Reading an Antibody Interface on a Cupin Domain, One Replacement at a Time

What should an antibody offer to a histidine? The surface considered here has a loop with three of them, each separated from the next by a single residue, and the first lies at the heart of the contact. The target is a cupin type-2 domain-containing protein, and in many cupins histidines like these help to hold a metal ion. Every structure and every verdict on binding below is computed, not measured.

Target sequence: MQEVPQAASETVEVVDGVHLTQLAAGEAMSVQHFHIEPSAVVPEHSHPHEQVGYVITGTLTFEVDGEEFVVGPGDSYVVPGDEPHGAENRRDDPVSGIDVFSPPRTDPDWLD
Starting antibody, heavy and light chains: VH: EVQLVESGGGLVQPGGSLRLSCAASGFKLEIYYMHWVRQAPGKGLEWVASIGVFERSISYADSVKGRFTISADTSKNTAYLQMNSLRAEDTAVYYCARHGNGAFDYWGQGTLVTVSS VL: DIQMTQSPSSLSASVGDRVTITCRASQSIFNYLAWYQQKPGKAPKLLIYSADTLESGVPSRFSGSRSGTDFTLTISSLQPEDFATYYCQQLWSDSYTFGQGTKVEIK

Predicted starting complex, target first:
């Protein structure tokens, strides 16, 4: 067993208002915390990893293939690997939650 | 229609440098992971580098780490491979490829890099 | 790095033959495997993704299967245009390793 405190992990602002923190990672999956400021936009993107998420606070609006999905506190979602998706915080309060990825997303080199 | 066009290959001496370009059309480069794959004459395919532009996720094969740099310019919809400290064993056709639907679904035609005295 | 051991390295076959090519991964990669066809002087062409799913436009004589870490590409009835080199590739890890290739030649 290994614990990974959020306070000991580095948070990176990947685009304006979108903060990601890599947390625990095992052989099969990894956990990432997100914090998205009011009005911030996660641009449309894709990645090989299947993404299973859970919203802790606030409300997150996804856009997938022209369709919108609104996810509030306590709700979860799955984005298949390689599916292009975007997200936006359309409200006045921050949104936070976690994403679980498989394969694990361990140590992207964007900080170097 | 999705297209990838590599350019910038040529003859270079050992220790030299070269920059390859991969011009993408028919899709936004920042949406998909992009890869460089090389193939030495008469040999198999070797993955070289990857970039996920949004997450700034970059990875390299051990054989090129510290010498090659992958990057992208989203305003030009183009990915790049900067190759420094070139060696004879870097001689290959270099392909760029898009990552979609669980595979490298689109490939360019390749550009030849020859490293020789 | 995950090693992909492809076999055979080459084979000779006649039109109409059933051809089987295998890849073994050095660890579990689940279904994160693709098969590519490459003809001389050309870029690789995707045949199969997710171990067993045919890419759009690929003839149904091509099929893929998985048993644990063993993966198989099958051509049920070899055609003249199928003489090429075939590669498997794992996409589980960020090293994206290819097998060494299998050259399918006319007998």
């Amino acid at each position: 067993m290994q614990e990974v405190p959020q306070a000991a992990s580095e948070t990176v602002e990947v685009v304006d208002g979108v903060h990601l923190t890599q947390l625990a990672a095992g052989e099969a999956m990894s956990v990432q915390h997100f914090h998205i400021e009011p009005s911030a936009v996660v641009p449309e993107h894709s990645h090989p990893h299947e993404q299973v998420g859970y919203v802790i606070t606030g409300t997150l609006t996804f856009e997938v293939d022209g369709e919108e999905f609104v996810v509030g506190p306590g709700d979860s979602y799955v984005v298949p690997g390689d599916e292009p998706h975007g997200a936006e915080n359309r409200r006045d309060d921050p949104v936070s939650g976690i994403d679980v990825f498989s394969p694990p997303r361990t140590d992207p080199d964007w900080l170097d | 229609e999705v297209q990838l066009v590599e350019s910038g290959g040529g003859l270079v001496q050992p220790g030299g440098s070269l920059r390859l370009s991969c011009a993408a059309s028919g899709f936004k480069l920042e949406i998909y992971y992009m890869h460089w794959v090389r193939q030495a004459p008469g040999k198999g395919l070797e993955w070289v580098a990857s970039i996920g532009v949004f997450e700034r996720s970059i990875s390299y094969a051990d054989s090129v780490k510290g010498r090659f740099t992958i990057s992208a310019d989203t305003s030009k919809n183009t990915a790049y491979l900067q190759m420094n400290s070139l060696r004879a064993e870097d001689t290959a056709v270099y392909y760029c490829a898009r990552h979609g639907n669980g595979a490298f679904d689109y490939w360019g035609q390749g550009t030849l890099v020859t490293v020789s005295s | 790095d995950i090693q992909m051991t492809q076999s055979p390295s080459s084979l000779s076959a006649s039109v109409g033959d059933r051809v089987t090519i295998t890849c073994r991964a050095s660890q579990s990669i689940f279904n994160y495997l693709a098969w590519y066809q490459q003809k001389p002087g050309k870029a690789p062409k995707l045949l199969i993704y997710s171990a067993d799913t045919l890419e759009s436009g690929v003839p149904s004589r091509f099929s893929g299967s998985r048993s644990g870490t063993d993966f198989t590409l099958t051509i049920s009835s070899l055609q003249p245009e199928d003489f090429a080199t075939y590669y498997c590739q794992q996409l589980w890890s960020d090293s994206y390793t290819f097998g060494q290739g299998t050259k399918v030649e006319i007998k």

Residues are numbered sequentially along each chain, not by an antibody scheme. The histidine in question is target His45, with His47 and His49 just after it. Around them lie target Pro43, Glu44 and Pro84, the basic Arg105, and a tail running through Asp109, Trp110 and Leu111. In the starting model, heavy Ile31, Tyr32 and Tyr33 in CDR-H1 cover the histidine loop and Pro84. In CDR-H2, heavy Phe54 packs against target Val15, Val42, Pro43 and His45, while heavy Glu55 forms a salt bridge with target Arg105. Light Trp92 in CDR-L3 rests on target Ala28, Pro103 and Pro104. What happens when these side chains change?

1. Do the replacements heavy Y33I and heavy F54Q, made together, compromise binding relative to the parent sequence? Yes, and severely, by prediction; the parent sequence stays as it was. Heavy Tyr33 begins against target His47 and Pro48, with a hydrogen bond to target Arg105, and heavy Phe54 begins in its patch around His45. With Ile and Gln in their places, the model no longer settles on a reliable placement, so there are no new contacts to read. Both replacements remove an aromatic ring, which may be part of the cost, but the trial cannot say which one matters more.

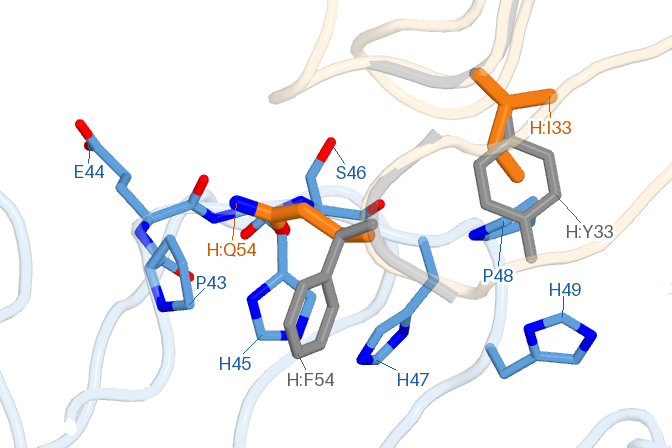
Heavy Y33I and F54Q near target Pro43, Glu44, His45, Ser46, His47, Pro48 and His49, with old side chains in gray, new ones in orange and target residues in blue; the variant is laid onto the earlier design's pose. Dashes in these pictures mark polar contacts in a single prediction; the text counts only contacts that most of the models share.

2. Would you kindly tell me whether the variant with heavy I31H and heavy H99K is a gain or a loss for binding, in your view? Seemingly a loss, and the predicted drop is large, so neither replacement is kept. Heavy Ile31 packs on target Glu44, His45 and Pro84, and its backbone hydrogen-bonds with target Ser46. Heavy His99, in CDR-H3, packs on target Pro48. Once both change, the binding pose can't be trusted. One possible reason is that a greasy side chain gives way to a more polar one at position 31, while a lysine brings charge to a proline contact. The two effects can't be separated here.

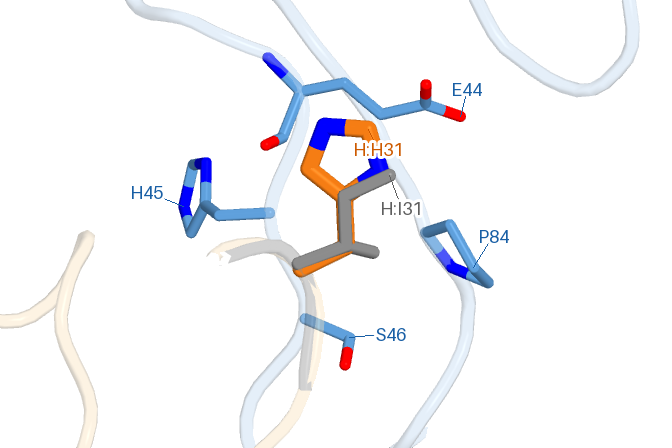
Heavy I31H near target Glu44, His45, Ser46 and Pro84, with the variant laid onto the earlier design's pose.

3. Does the heavy I58Q variant still hold onto the target as well as before? Just about as well, according to the model, and the parent sequence is retained. Heavy Ile58 sits at the edge of CDR-H2, where it only grazes target Asp109. Gln58 does the same. With so little contact at stake, a swap from greasy to polar probably has little to act on.

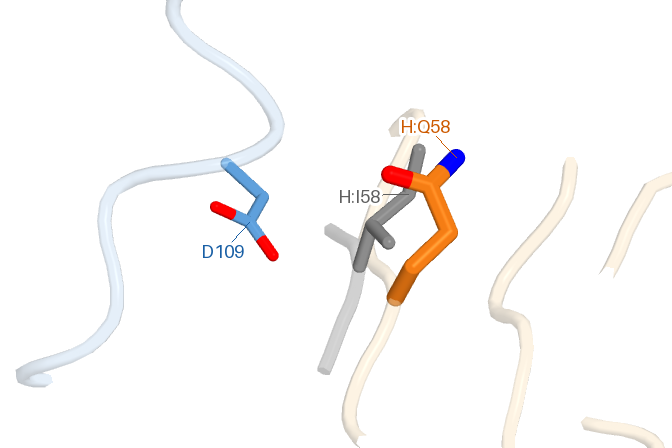
Heavy I58Q near target Asp109.

4. Is the variant with heavy F54N and heavy E55D worse at binding than the parent sequence? No, it is predicted to be far better, and both replacements are carried forward. Heavy Phe54 gives up its broad greasy patch, and Asn54 packs on target His45 while its side chain hydrogen-bonds to the backbone of target Glu44. Asp55 keeps the salt bridge with target Arg105 and touches His45 as well as His47. Elsewhere, heavy Ile51, Arg56 and Ile58 all come to rest on target Leu111, though heavy Asn101 loses a backbone hydrogen bond to target Asp82. Smaller side chains may let CDR-H2 sit more favorably, but the pair shares the credit.

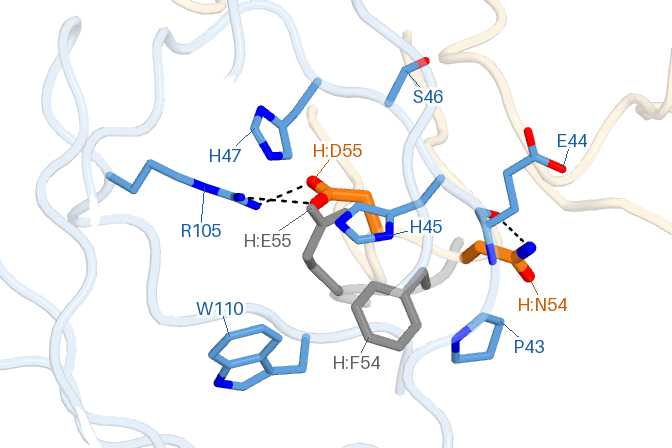
Heavy F54N and E55D near target Pro43, Glu44, His45, Ser46, His47, Arg105 and Trp110.

5. Do heavy S57T and heavy I58Q, added together, compromise binding relative to this new parent sequence? No, the model calls them a plain improvement, and both are kept. Heavy Ser57 barely meets the target, whereas Thr57 packs on target Trp110. Heavy Ile58 now packs on target Leu111; Gln58 keeps that contact, adds target Asp109, and forms a hydrogen bond with it, backbone to backbone. The extra methyl of threonine plausibly helps against the tryptophan. I58Q made no real difference in its earlier setting, but here it arrives with S57T, so its own share is unknown.

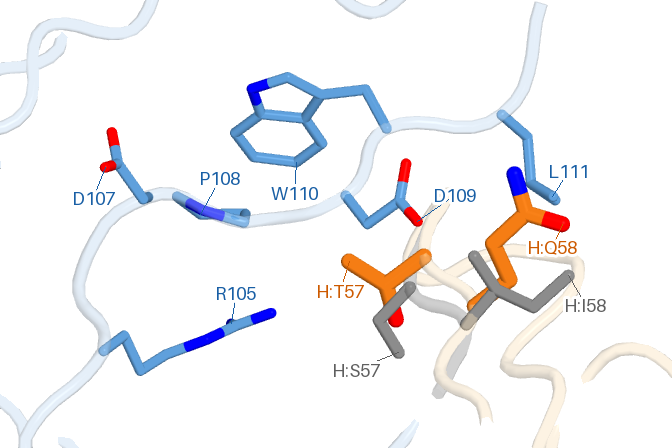
Heavy S57T and I58Q near target Arg105, Asp107, Pro108, Asp109, Trp110 and Leu111.

6. Would you say the heavy N54I variant is a gain or a loss for binding? Seemingly a loss, and a large one by prediction, so Asn54 stays. In the parent sequence heavy Asn54 packs on target Pro43, Glu44 and His45 and hydrogen-bonds to the backbone of Glu44. Ile54 still packs on Pro43 and His45, but it cannot make that hydrogen bond. Heavy Tyr33 gains a hydrogen bond to target Arg105, yet heavy Ile51 lets go of target Leu111 and Asp55 of His47. The missing polar group is a likely part of the problem.

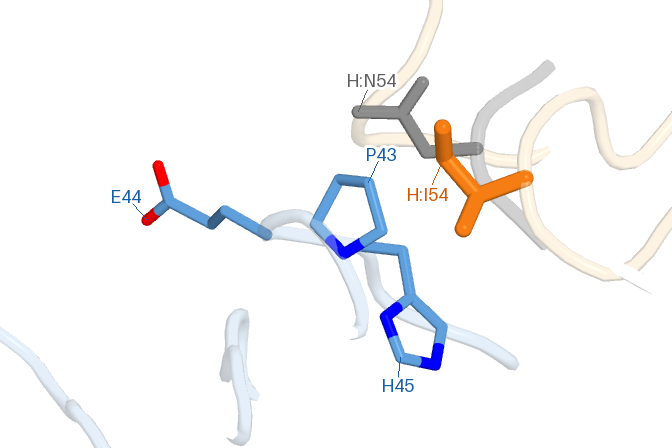
Heavy N54I near target Pro43, Glu44 and His45.

7. Does the heavy D55E variant still hold onto the target as well as before? No, it is expected to hold on far less well, and Asp55 remains. This is a puzzle, because Glu55 keeps every direct contact listed for Asp55: the packing on target His45 and His47, and the salt bridge with target Arg105. The losses lie around it, where heavy Ile51 leaves target Leu111, Asn54 leaves Pro43 and Arg56 leaves Val15. The charge is unchanged, so the glutamate's extra length may be what disturbs its neighbors.

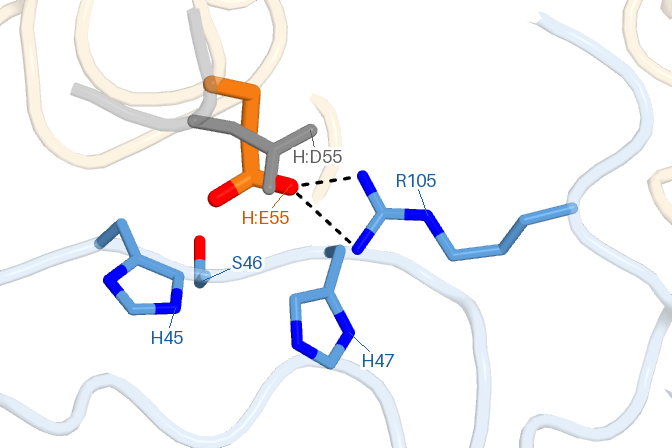
Heavy D55E near target His45, Ser46, His47 and Arg105.

8. Is the variant with heavy Y33F and light Y96W worse at binding than the parent sequence? No, the two are predicted to be comparable, and the parent sequence stands. Heavy Phe33 packs on target His47 and Pro48 just as Tyr33 does. Light Trp96, in CDR-L3, settles against target Pro48, which Tyr96 only brushes. Heavy Asp55 loses its contact with His47, with no visible penalty overall. The ring at heavy position 33 seems to matter more than its hydroxyl, though one replacement could be masking the other.

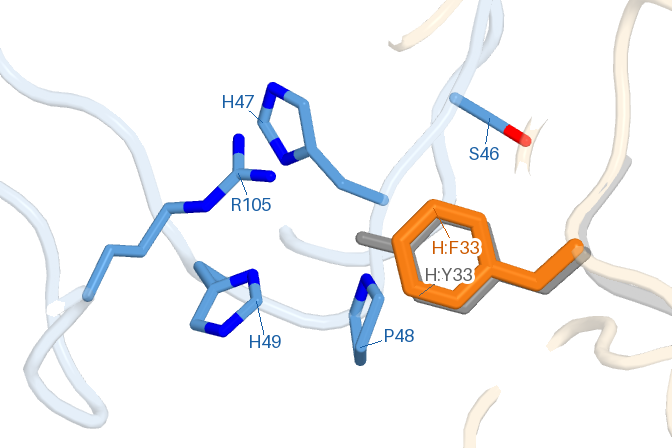
Heavy Y33F near target Ser46, His47, Pro48, His49 and Arg105.

9. Does heavy N54R compromise binding relative to the parent sequence? Yes, by a wide margin in the prediction, and Asn54 is retained. Yet Arg54 still packs on target Pro43, Glu44 and His45 and still hydrogen-bonds to the backbone of Glu44. Around it, heavy Ile51 loses target Leu111, Asp55 loses His47 and Arg56 loses Val15, while Arg56 and Gln58 pick up new hydrogen bonds. The local contacts therefore don't explain the fall; arginine's greater bulk may be upsetting the rest of the loop.

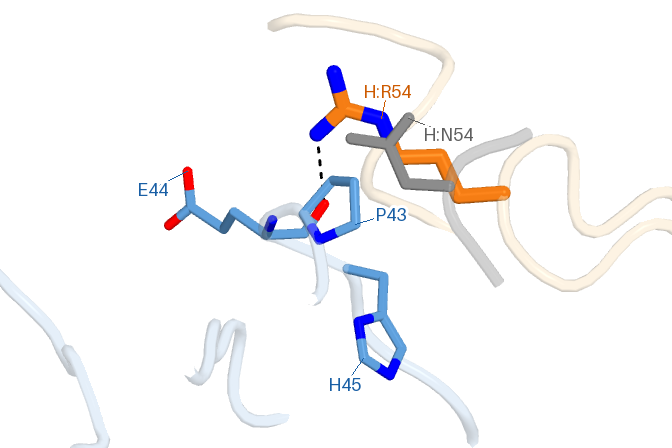
Heavy N54R near target Pro43, Glu44 and His45.

10. Would you kindly judge whether the heavy D105L variant is a gain or a loss for binding? Seemingly a gain, a plain one in the model, and Leu105 joins the parent sequence. Heavy position 105 lies in CDR-H3, but neither Asp105 nor Leu105 keeps a steady contact with the target. The one listed change is a loss, as light Tyr32 gives up a hydrogen bond to the backbone of target Ser102. The contacts simply don't account for this improvement.

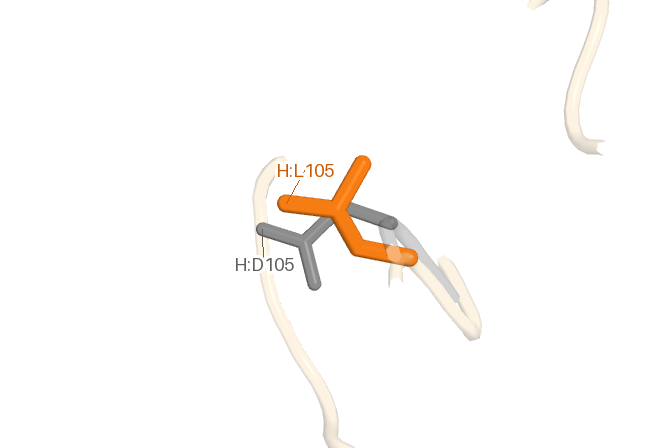
Heavy D105L, with no target residue close enough to be drawn.

11. Does the variant with light F30G and light W92P still hold onto the target as well as before? No, it is predicted to hold on less well, and neither replacement is kept. Light Phe30, in CDR-L1, only skims target Ala28, and Gly30 has no steady contact. Light Trp92 covers target Ala28, Pro103 and Pro104, whereas Pro92 keeps only Pro103. The loss of a large aromatic surface is a reasonable suspect, although F30G may contribute.

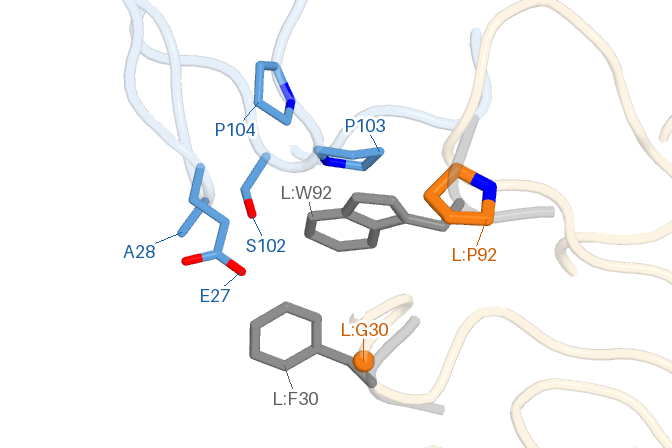
Light F30G and W92P near target Glu27, Ala28, Ser102, Pro103 and Pro104.

12. Is the variant with heavy H99Y and light W92V worse at binding than the parent sequence? Yes, much worse by prediction, so His99 and Trp92 both remain. Heavy Tyr99 keeps target Pro48 and even adds Asp82. Light Val92, however, scarcely reaches target Pro103 and loses Ala28 and Pro104. Light Phe30 moves onto Glu27 and Ala28, which doesn't rescue the design. Valine is much smaller than tryptophan, and that may explain part of the drop, but the heavy-chain replacement can't be cleared.

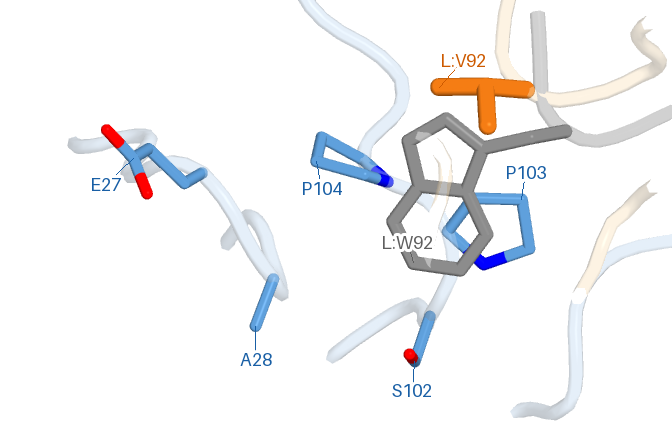
Light W92V near target Glu27, Ala28, Ser102, Pro103 and Pro104.

13. Do heavy I31T and heavy Y32L together compromise binding relative to the parent sequence? Yes, severely, as the model sees it, and both original residues stay. Heavy Ile31 packs on target Glu44, His45 and Pro84 and bonds to Ser46 through its backbone; heavy Tyr32 packs on Pro84. After the change, no dependable pose emerges. Both replacements trim side chains that meet Pro84, which may weaken that corner, but their effects stay entangled.

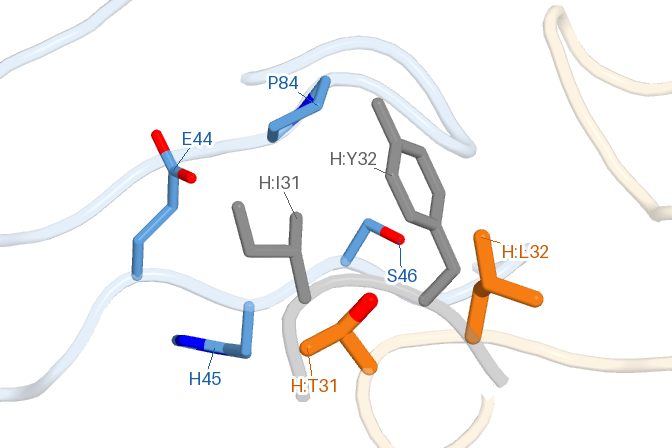
Heavy I31T and Y32L near target Glu44, His45, Ser46 and Pro84.

14. What of heavy N54S: a gain or a loss for binding, in your view? Seemingly a loss, again a large one in the prediction, and Asn54 stays. Ser54 is polar but small. It packs only on target His45, losing Pro43, Glu44 and the hydrogen bond to Glu44's backbone. Heavy Ile51 also loses Leu111, and Asp55 loses both histidines, while new hydrogen bonds to target Asp82 and Ser102 don't make up for it. Serine is probably too short to do asparagine's work.

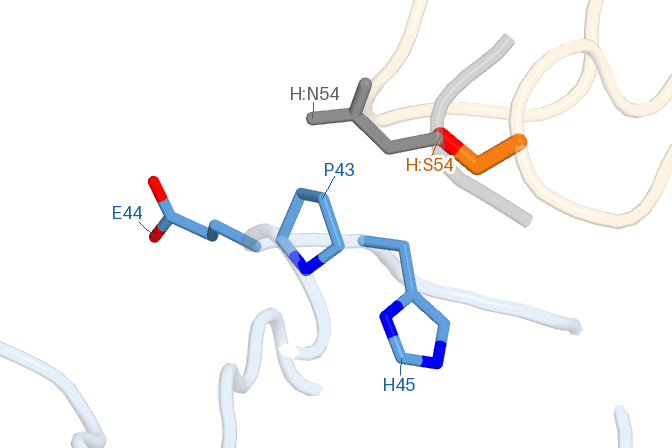
Heavy N54S near target Pro43, Glu44 and His45.

15. Does the heavy G52L variant still hold onto the target as well as before? No, far less well by prediction, and Gly52 is kept. Heavy Gly52, in CDR-H2, barely meets target Leu111, while Leu52 packs on target His45. That gain comes with disruption next door: heavy Ile31 loses a backbone hydrogen bond to Ser46 and its packing on Pro84, and Tyr32 shifts from Pro84 to Ser46. A bulky side chain where there was none likely crowds the site.

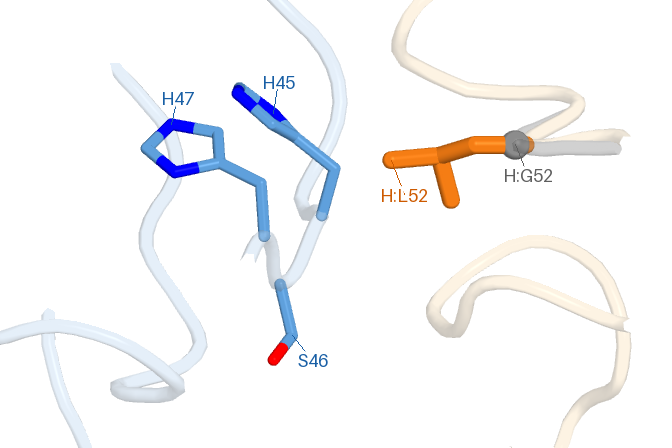
Heavy G52L near target His45, Ser46 and His47.

16. Is the variant with heavy Y32I and heavy I51M worse at binding than the parent sequence? Yes, far worse in the model, and neither replacement is adopted. Heavy Tyr32 loses its packing on target Pro84, and heavy Ile51 loses its packing on target Leu111; Ile32 and Met51 find no steady partner. Heavy Arg56 also leaves Trp110. Losing the aromatic ring at position 32 may hurt, but the two replacements can't be told apart.

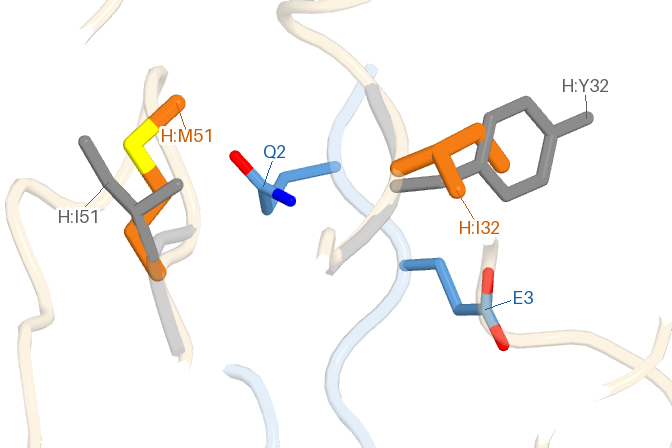
Heavy Y32I and I51M near target Gln2 and Glu3, with the old binder laid onto the new pose.

17. Does heavy I31N compromise binding relative to the parent sequence? Yes, and the predicted loss is large, so Ile31 stays. Asn31 keeps the backbone hydrogen bonds to target Ser46 and gains one to Glu44, but it no longer packs on His45 or Pro84. A polar side chain seems a poor trade for a greasy one here, even with the added hydrogen bond.

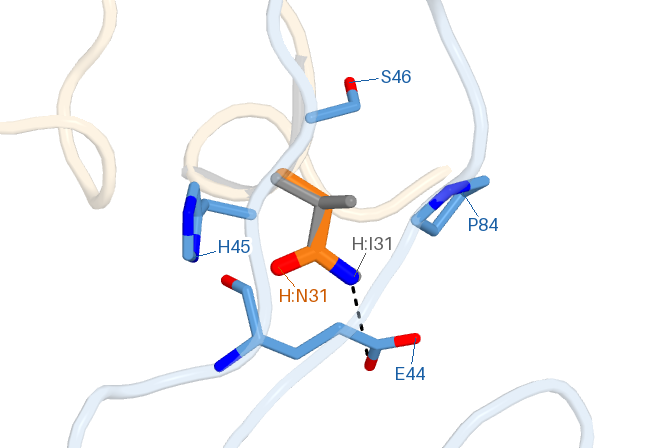
Heavy I31N near target Glu44, His45, Ser46 and Pro84.

Which design stands at the end? It is the one that enters with heavy D105L, carrying heavy F54N, E55D, S57T, I58Q and D105L together, and it is predicted to bind far better than the starting antibody.

Final design, heavy and light chains: VH: EVQLVESGGGLVQPGGSLRLSCAASGFKLEIYYMHWVRQAPGKGLEWVASIGVNDRTQSYADSVKGRFTISADTSKNTAYLQMNSLRAEDTAVYYCARHGNGAFLYWGQGTLVTVSS VL: DIQMTQSPSSLSASVGDRVTITCRASQSIFNYLAWYQQKPGKAPKLLIYSADTLESGVPSRFSGSRSGTDFTLTISSLQPEDFATYYCQQLWSDSYTFGQGTKVEIK

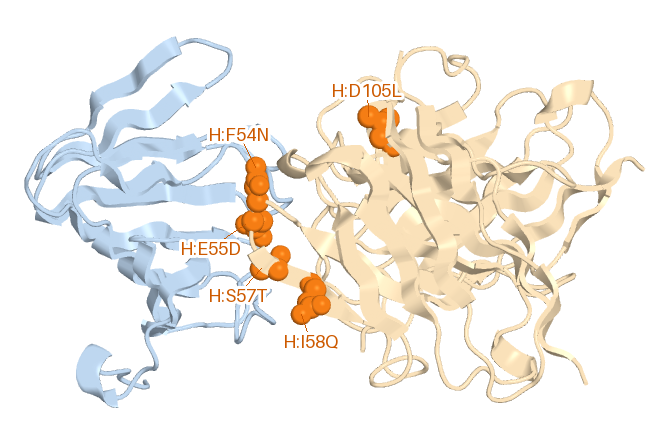
The whole final complex, with the target in pale blue, the binder in pale orange and the side chains that differ from the start as orange spheres.

So what does this target want from a binder? The predictions favor a greasy Ile at heavy 31, over target His45 and Pro84; the Asn tested there alone fails despite its new hydrogen bond. They favor aromatic rings at heavy 32 and 33, against Pro84 and against His47 and Pro48, though every test at those positions came in a pair.

The most exacting spot is heavy 54, facing Pro43, Glu44 and His45. Asn is favored, while Ile, Arg and Ser each fail alone: a polar group appears useful but not sufficient, and size seems to count too. Beside it, Asp at heavy 55 suits Arg105 and the histidines better than the longer Glu. Gly at heavy 52 should stay small. Ile at heavy 51 looks valuable against Leu111, a contact that vanishes in all three failures at position 54 and in the one at 55, but its own replacement was never tested alone.

Toward the target's tail, Thr57 and Gln58 are favored as a pair beside Trp110, Asp109 and Leu111. On the light chain, a broad Trp at 92 suits Ala28, Pro103 and Pro104, and smaller residues there accompany losses, always with a second replacement present. Leu at heavy 105 is favored for reasons the contacts don't reveal.

What should be avoided? The predictions warn against bulk at heavy 52, extra length at heavy 55, and trading the greasy contact at heavy 31 for a polar one. They also carry a broader caution: a replacement can keep its own contacts, as Glu55 and Arg54 do, and still be predicted to weaken the whole.